The starting design was an antibody Fv, modelled against the helices and strands of a gammaproteobacterial N-carbamoyl-L-amino acid hydrolase.

Target: MVEAINGARRLNCRFTGEAGHAGTVPMLHRKDALAAAAEWMVQVENLTRQRGGNLVATVGTLRCAPGAVNVIPGEVQLTLDIRARRMRR

Starting design: VH: EVQLVESGGNLVQPGGSLRLSCEVSGFSLSNLPLSWVRQAPGQGLEWLSIINPSGATVYAESVKDRFTISRPDSKNTLYLQMNSLRAEDTGTYFCARPRSFLLLSFDVWGQGTTVTVSS VL: DIQMTQSPSSLSASVGDRVTITCQASQDVFFGVNWYQQKPGKAPKLLIYGTSNLHTGVSSKFSGSGSGTHFTLTISSLQPEDIATYYCQQSLLPYTSFGGGTKVEIK

Predicted starting complex, target first:
């Protein structure tokens, strides 16, 4: 059996925020790039499941800058792969 | 009633800078994303940038190094700072509200403000 | 980026005619296409979102359909108030893009 690759679409998305100290920046003043990316990814998951059928969507990579435990992320880069799967025989 | 009103369009020279404003009424900026879309004279629409409630931004590749979208915490105003302006930046600039941060279905628009870049 | 190609670029039709506008995407559009109406000197107005969903307050004479790379907007009975330019849009962030527009006139 041969698995065919159909119209895959791959996206690169860059979310820009403002890095800051996690313990001192009030929530109302934050520009959190990772929080925004998370909202976006949840919406992708939900919309893909709602469409159903053979549609699949995957965020396969995500990089968070600066990537420190005590720093609000100032930038997130991620990839999205969207495709319609073909059934195997 | 939800309204978006743009201002700040002007005549500028190539290489110059301009800041556009969008006044928001009828809803809070803290709850909704907002976007800039432009239209060159006699031509179609081009999406430029979006800012979501968390303050994070996304830009079209054509403007990412020259334009900055911002939303000061204390105002119901969205800004677009445009630097290194070129003749092809000439057009009408609209502030628009998308229905979501994922799918940009713009259900509220301002009337637009006109930017002309020429010597 | 996905290129959205509309056809025709302009058309002229009689009052009461059924009008169909098409939009072709350069790649598959998995989450649908939006349609906007723009009258001269005015901002665009959302008509259809997600390919076939009528936006609140929009007349049911407008309908949308399509899948994959081919999408259509239909005006069931053209009236003078429908003179405008119509735009399709692929709406997925970050690669949202609009078609070049279709100008609709009455002969």
């Amino acid at each position: 059996m041969v698995e065919a690759i159909n119209g895959a679409r791959r996206l690169n998305c860059r979310f820009t925020g403002e890095a800051g100290h996690a313990g001192t920046v009030p929530m109302l003043h934050r520009k959190d790039a990772l929080a925004a990316a998370a909202e976006w990814m949840v919406q992708v998951e939900n919309l893909t499941r709602q469409r159903g059928g053979n549609l699949v969507a995957t965020v396969g990579t995500l990089r968070c800058a600066p990537g420190a435990v005590n720093v609000i992320p100032g930038e997130v880069q991620l990839t999205l792969d969207i495709r319609a799967r073909r059934m195997r025989r | 009633e939800v309204q978006l009103v743009e201002s700040g369009g002007n005549l500028v020279q190539p290489g110059g800078s301009l800041r556009l404003s969008c006044e928001v009424s009828g809803f809070s900026l803290s709850n909704l994303p907002l976007s800039w879309v432009r239209q060159a004279p006699g031509q179609g629409l081009e999406w430029l940038s979006i800012i979501n409630p968390s303050g994070a931004t996304v830009y079209a590749e054509s403007v990412k190094d020259r334009f900055t979208i911002s939303r000061p915490d204390s105002k119901n105003t969205l800004y677009l700072q445009m630097n290194s302006l070129r003749a092809e930046d000439t057009g009408t600039y609209f502030c628009a509200r998308p229905r979501s941060f994922l799918l940009l279905s713009f259900d509220v628009w301002g009337q637009g403000t006109t930017v002309t870049v020429s010597s | 980026d996905i290129q959205m190609t509309q056809s025709p670029s302009s058309l002229s039709a009689s009052v009461g005619d059924r009008v169909t506008i098409t939009c072709q995407a350069s790649q598959d559009v998995f989450f649908g296409v939006n349609w906007y109406q723009q009258k001269p000197g005015k901002a665009p107005k959302l008509l259809i979102y997600g390919t076939s969903n009528l936006h609140t307050g929009v007349s049911s004479k407008f309908s949308g359909s399509g899948s994959g790379t081919h999408f259509t907007l239909t005006i069931s009975s053209l009236q003078p108030e429908d003179i405008a330019t119509y735009y399709c849009q692929q709406s997925l962030l970050p690669y949202t893009s609009f078609g070049g527009g279709t100008k609709v006139e009455i002969k």

Numbering runs sequentially along each chain; binder residues carry VH or VL, and target residues go unprefixed. All structures and binding changes here came from computational prediction, not measurement.

VL F30 and VL F31 covered a hydrophobic patch around L55 and I82. VH F101, VH L102 and VH L103 lay along the helical face from A36 to L47, while VH T57 paired backbones with strand residue T16.

The first variant, VL Q90K, L93P and P94F, was predicted to diminish binding severely. VL L93 had rested on W40 and VL P94 on C13, but the variant yielded no reliable pose, leaving the cause uncertain.

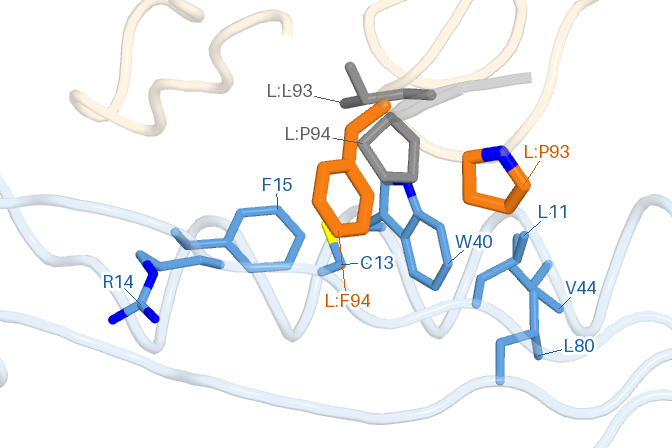
VL P94F and L93P overlaid on the earlier pose near C13, F15 and W40, with old side chains gray, new ones orange and target residues blue. Each close-up shows one of several predicted models, with close polar atoms joined by dashes; only those that persist from model to model count as bonds in the text.

Combining VH P53R, T57S and L102N with VL P94F was predicted to boost binding, making this the running best. VH R53 formed a salt bridge with E39, and VL F94 traded proline's C13 contact for F15 and W40. VH S57 kept the T16 pairing, and VH N102 hydrogen-bonded to the W40 backbone. Charge pairing and aromatic packing both plausibly contributed.

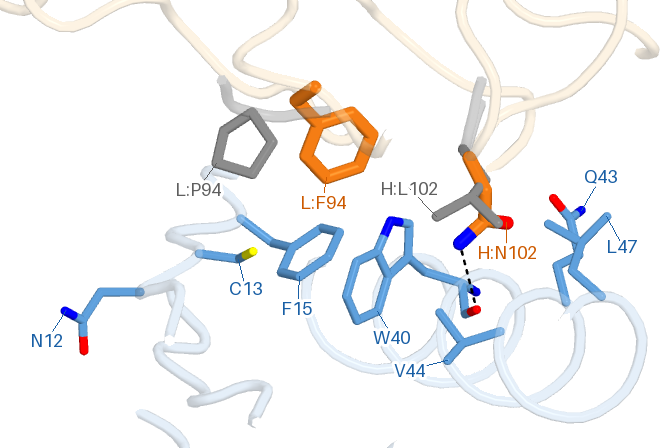
VH L102N and VL P94F near F15, W40, Q43 and L47.

VH G55P and F101V with VL F31L and L93V were predicted to be very harmful. No dependable pose emerged. Three edits shrank side chains that had covered hydrophobic surface, including W40, L47 and I82, which may have mattered.

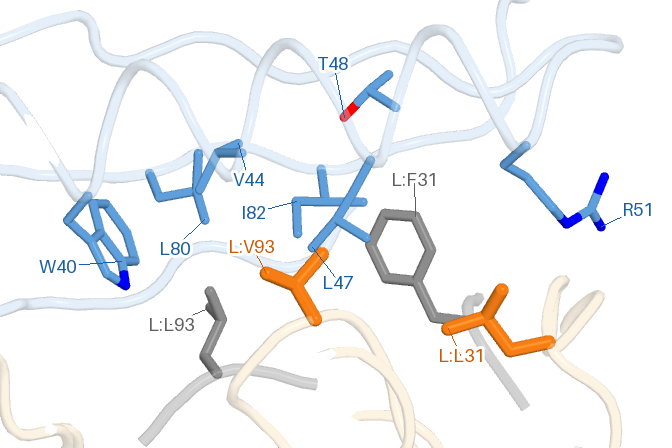
VL F31L and L93V near W40, L47 and I82.

VH S54N and G55R with VL L92S were predicted to diminish binding. VH N54 kept the D32 backbone bond, and VH R55 reached L28 and K31. VL S92 hydrogen-bonded to R9 but gave up leucine's packing on R9 and I82, perhaps a poor exchange beside a greasy patch.

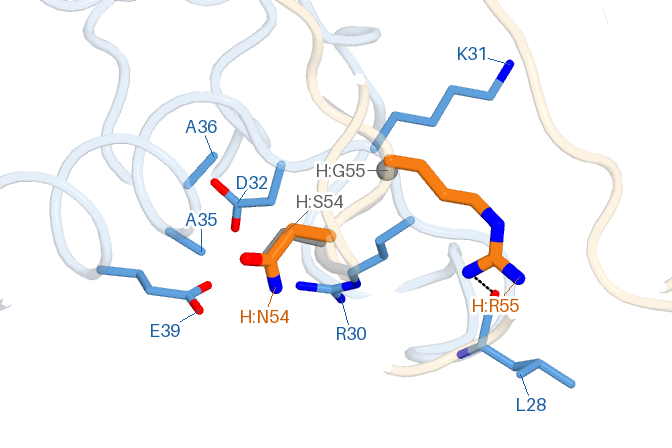
VH S54N and G55R near L28, K31 and D32.

A large predicted drop followed VH N52W, R53Y and V58L with VL F94P. VH W52 took over F15, A36 and W40 from VH F101, while the E39 salt bridge vanished and VL P94 retreated to C13. The variant thus undid two features of the running best.

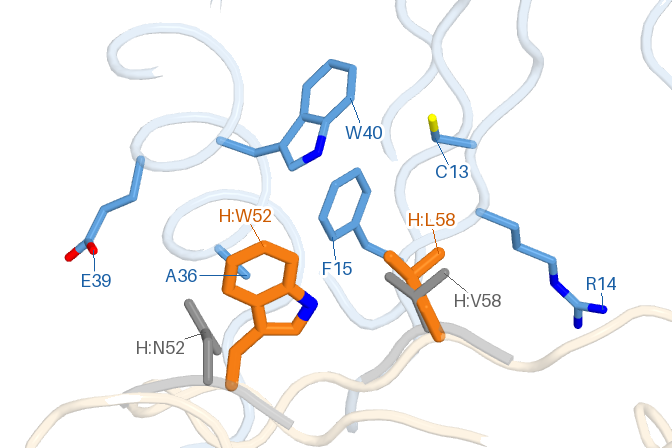
VH N52W and V58L near F15, A36 and W40.

VH R53F and S100A with VL L93M and Y95W were predicted to be harmless, though no improvement. VH F53 merely leaned on E39, VL M93 touched W40 and V44, and VL W95 spread across L11 to C13. That added packing may have offset the missing salt bridge.

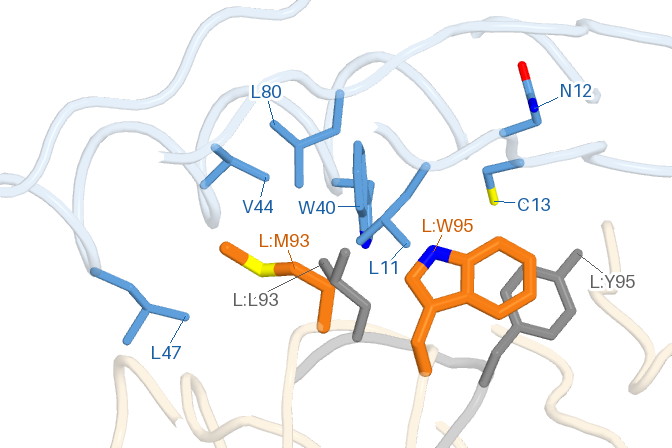
VL L93M and Y95W near L11, C13 and W40.

With VH S54G and N102R plus VL Y95R, predicted binding fell sharply. VH G54 lost the D32 backbone bond, VH R102 let go of W40, and VH N52 left A36 and E39. VL R95 bonded to the N12 backbone, apparently too little compensation.

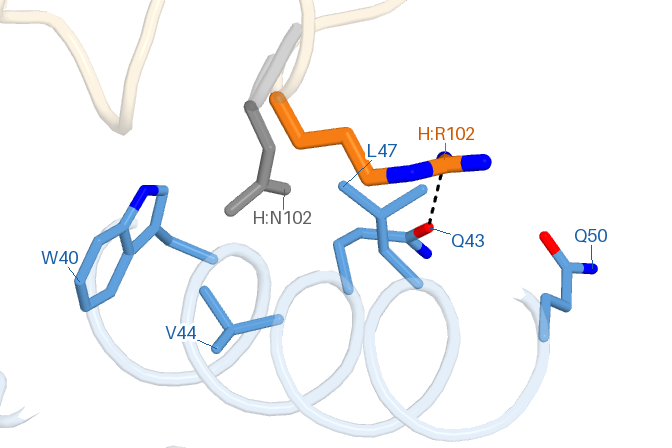
VH N102R near W40, Q43 and L47.

VH S57L, Y59R and L103F with VL F94I were predicted to be strongly harmful. VH L57 kept the T16 backbone pairing but lost another hydrogen bond there, and VH F101 left A36. VH F103 and VL I94 kept their predecessors' partners, so the contacts hardly explained a drop this large.

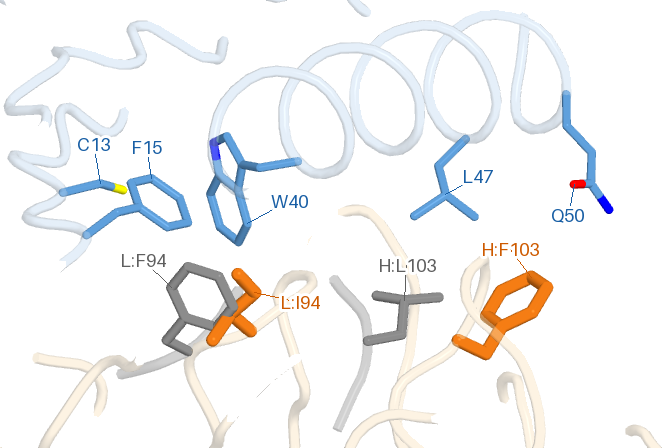
VL F94I and VH L103F near F15, W40 and L47.

VH S57A, F101S, N102D and L103Y left predicted binding essentially unchanged. The three edited CDR-H3 residues now only grazed the helix, although VH L104 picked up L47 and VH A57 still paired with T16. The loop's original packing seemed replaceable.

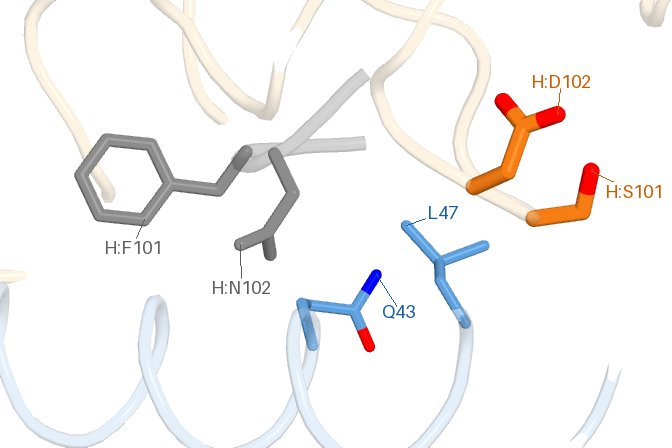
VH N102D and F101S near Q43 and L47, with the old binder overlaid on the new pose.

VH R53F, V58I and F101I were predicted to be harmful. VH I58 stayed on F15, but the salt bridge went and VH I101 held only W40, releasing F15 and A36. Unlike the earlier variant with VH R53F, this one brought no new hydrophobic partners.

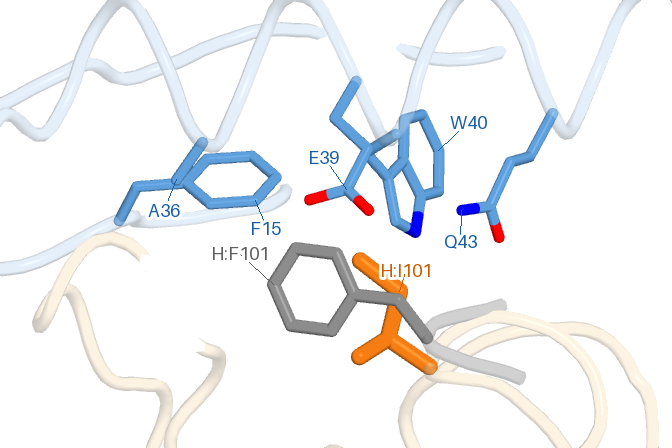
VH F101I near F15, A36 and W40.

VH S54T and F101H with VL F94W were predicted to diminish binding greatly. VL W94 still met F15 and W40, but VH H101 shifted to Q43 and VH T54 lost the D32 bond. Threonine's branch may have crowded this close backbone approach.

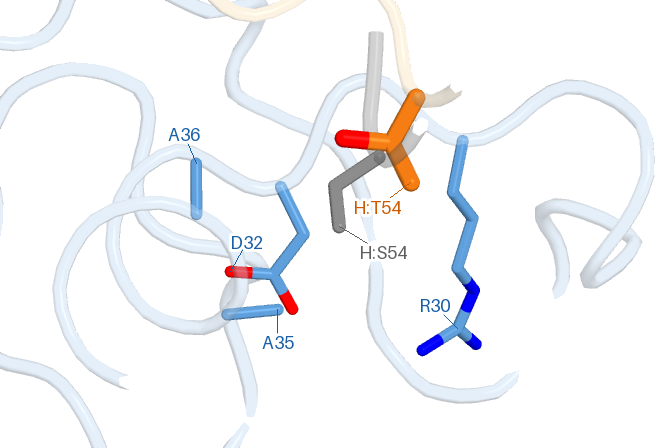
VH S54T near D32, A35 and A36.

VH N52F, S100P and N102H were predicted to be helpful and became the running best. VH F52 exchanged a hydrogen bond to E39 for packing on F15, A36 and W40, displacing VH F101. VH P100 had no lasting contact, and VH H102 only brushed the helix. CDR-H2 may have covered this patch better, though the similarly placed VH W52 had not rescued its own variant.

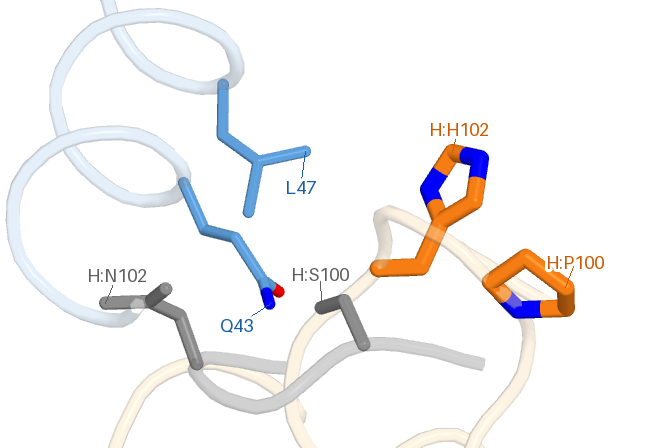
VH N102H and S100P near Q43 and L47, with the old binder overlaid on the new pose.

VH F101S and F106L with VL Y95H were predicted to be neutral. Neither replaced phenylalanine had been gripping the target, so little was lost. VL H95 added L11 packing and a bond to the N12 backbone, without a net benefit.

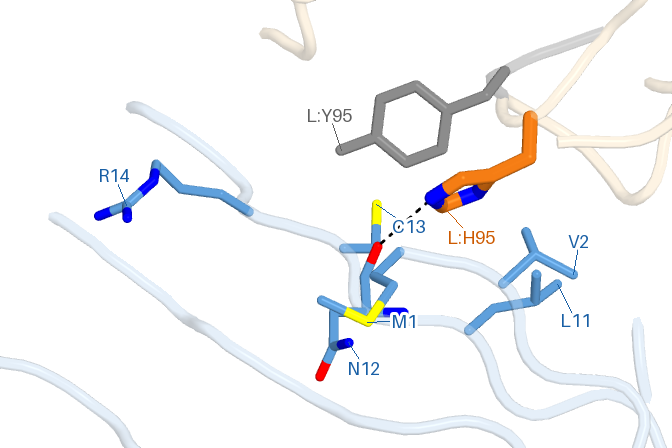
VL Y95H near L11, N12 and C13.

For VH S54K and S57G with VL F31L and L93M, the prediction was a steep loss of binding. Both backbone pairings survived, but VH K54 lost serine's additional bond to D32, and VL M93 moved from L11 to W40. VL L31 abandoned L47, T48, L55 and I82 for R51, suggesting that leucine could not fill the ring's place.

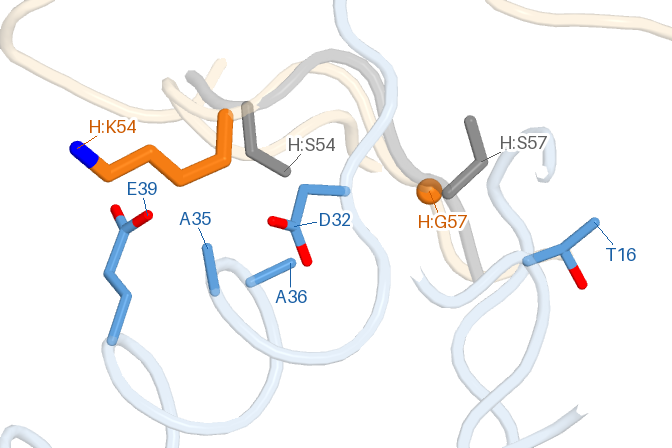
VH S54K and S57G near T16, D32 and A36.

VH F52I and A56G with VL L93F and Y95H were predicted to diminish binding. VL F93 reached W40, V44, L47 and L80, VL H95 again met L11, and VH G56 gave up packing on A33. VH I52 kept only A36, and losing the ring's hold on F15 and W40 plausibly outweighed the gains.

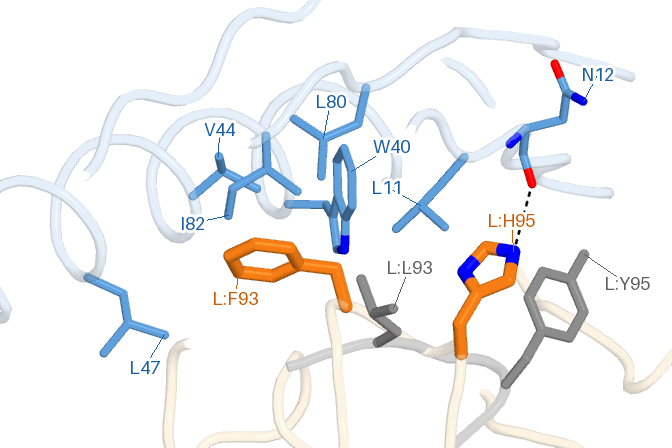
VL L93F and Y95H near L11, W40 and L80.

VH H102N and L104S with VL Y95H made no appreciable difference to predicted binding. VH N102 made a backbone hydrogen bond with Q43, and VL H95 engaged L11 and N12. Lost contacts from VH L103 to L47 and VL L93 to L11 may have cancelled these additions.

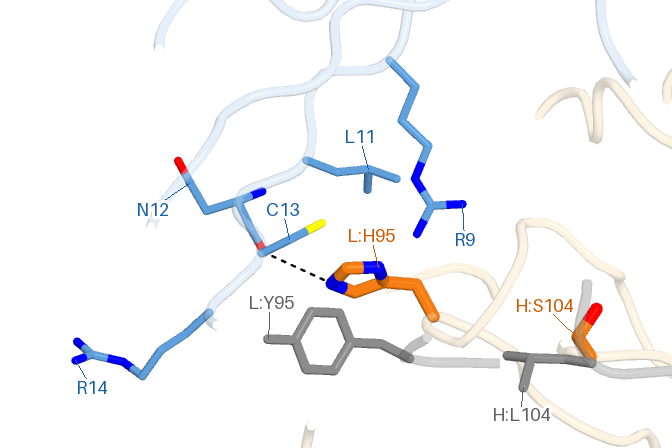
VL Y95H and VH L104S near R9, L11 and N12.

VH A56G and F101S with VL Y95H were predicted to boost binding, giving a new running best. VH S101 stayed peripheral and VL H95 rested on L11. VH G56 released A33, while VH S54 and VH S57 gained bonds to the A36 and T16 backbones. Those bonds had also accompanied VH A56G earlier, so glycine may have let the loop settle closer, this time with VH F52 retained.

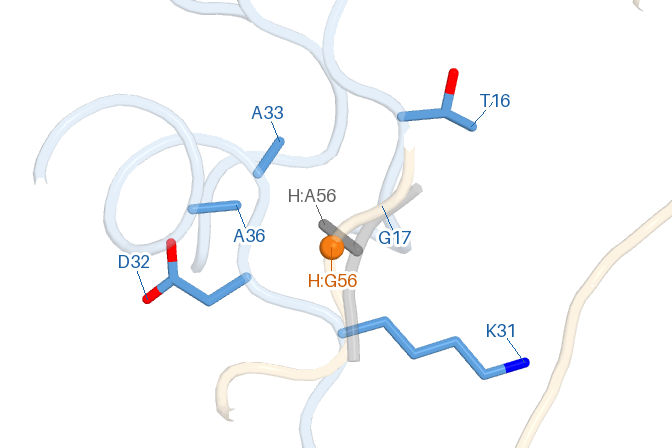
VH A56G near T16, D32, A33 and A36.

That variant was the overall best, with a confidently modelled interface and far stronger predicted binding than the start. It carried VH N52F, P53R, A56G, T57S, S100P, F101S and L102H, with VL P94F and Y95H.

Final design: VH: EVQLVESGGNLVQPGGSLRLSCEVSGFSLSNLPLSWVRQAPGQGLEWLSIIFRSGGSVYAESVKDRFTISRPDSKNTLYLQMNSLRAEDTGTYFCARPRPSHLLSFDVWGQGTTVTVSS VL: DIQMTQSPSSLSASVGDRVTITCQASQDVFFGVNWYQQKPGKAPKLLIYGTSNLHTGVSSKFSGSGSGTHFTLTISSLQPEDIATYYCQQSLLFHTSFGGGTKVEIK

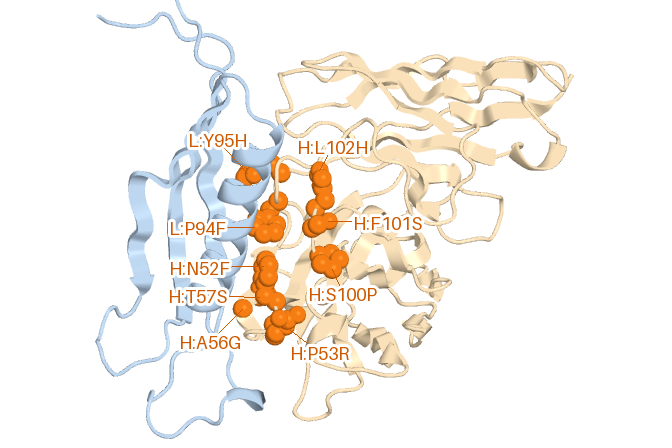
The final complex, target pale blue and binder pale orange, with side chains that differ from the start as orange spheres.

The predictions favored broad hydrophobic coverage: phenylalanines at VL 30 and 31 over L55 and I82, phenylalanines at VH 52 and VL 94 around F15, A36 and W40, and leucines at VL 92 and 93 alongside. They also favored a compact CDR-H2, with serines at VH 54 and 57 bonding to D32 and T16 and glycine at VH 56. Arginine at VH 53 accompanied an early gain, though its salt bridge was absent from the final interface, and VH 101 and 102 tolerated polar residues. Because edits always came in groups, individual roles remain inferences. The changes to avoid were replacing VH S54, VL F31 or VL F94, and shrinking VH F52, since every such variant was predicted to bind less well.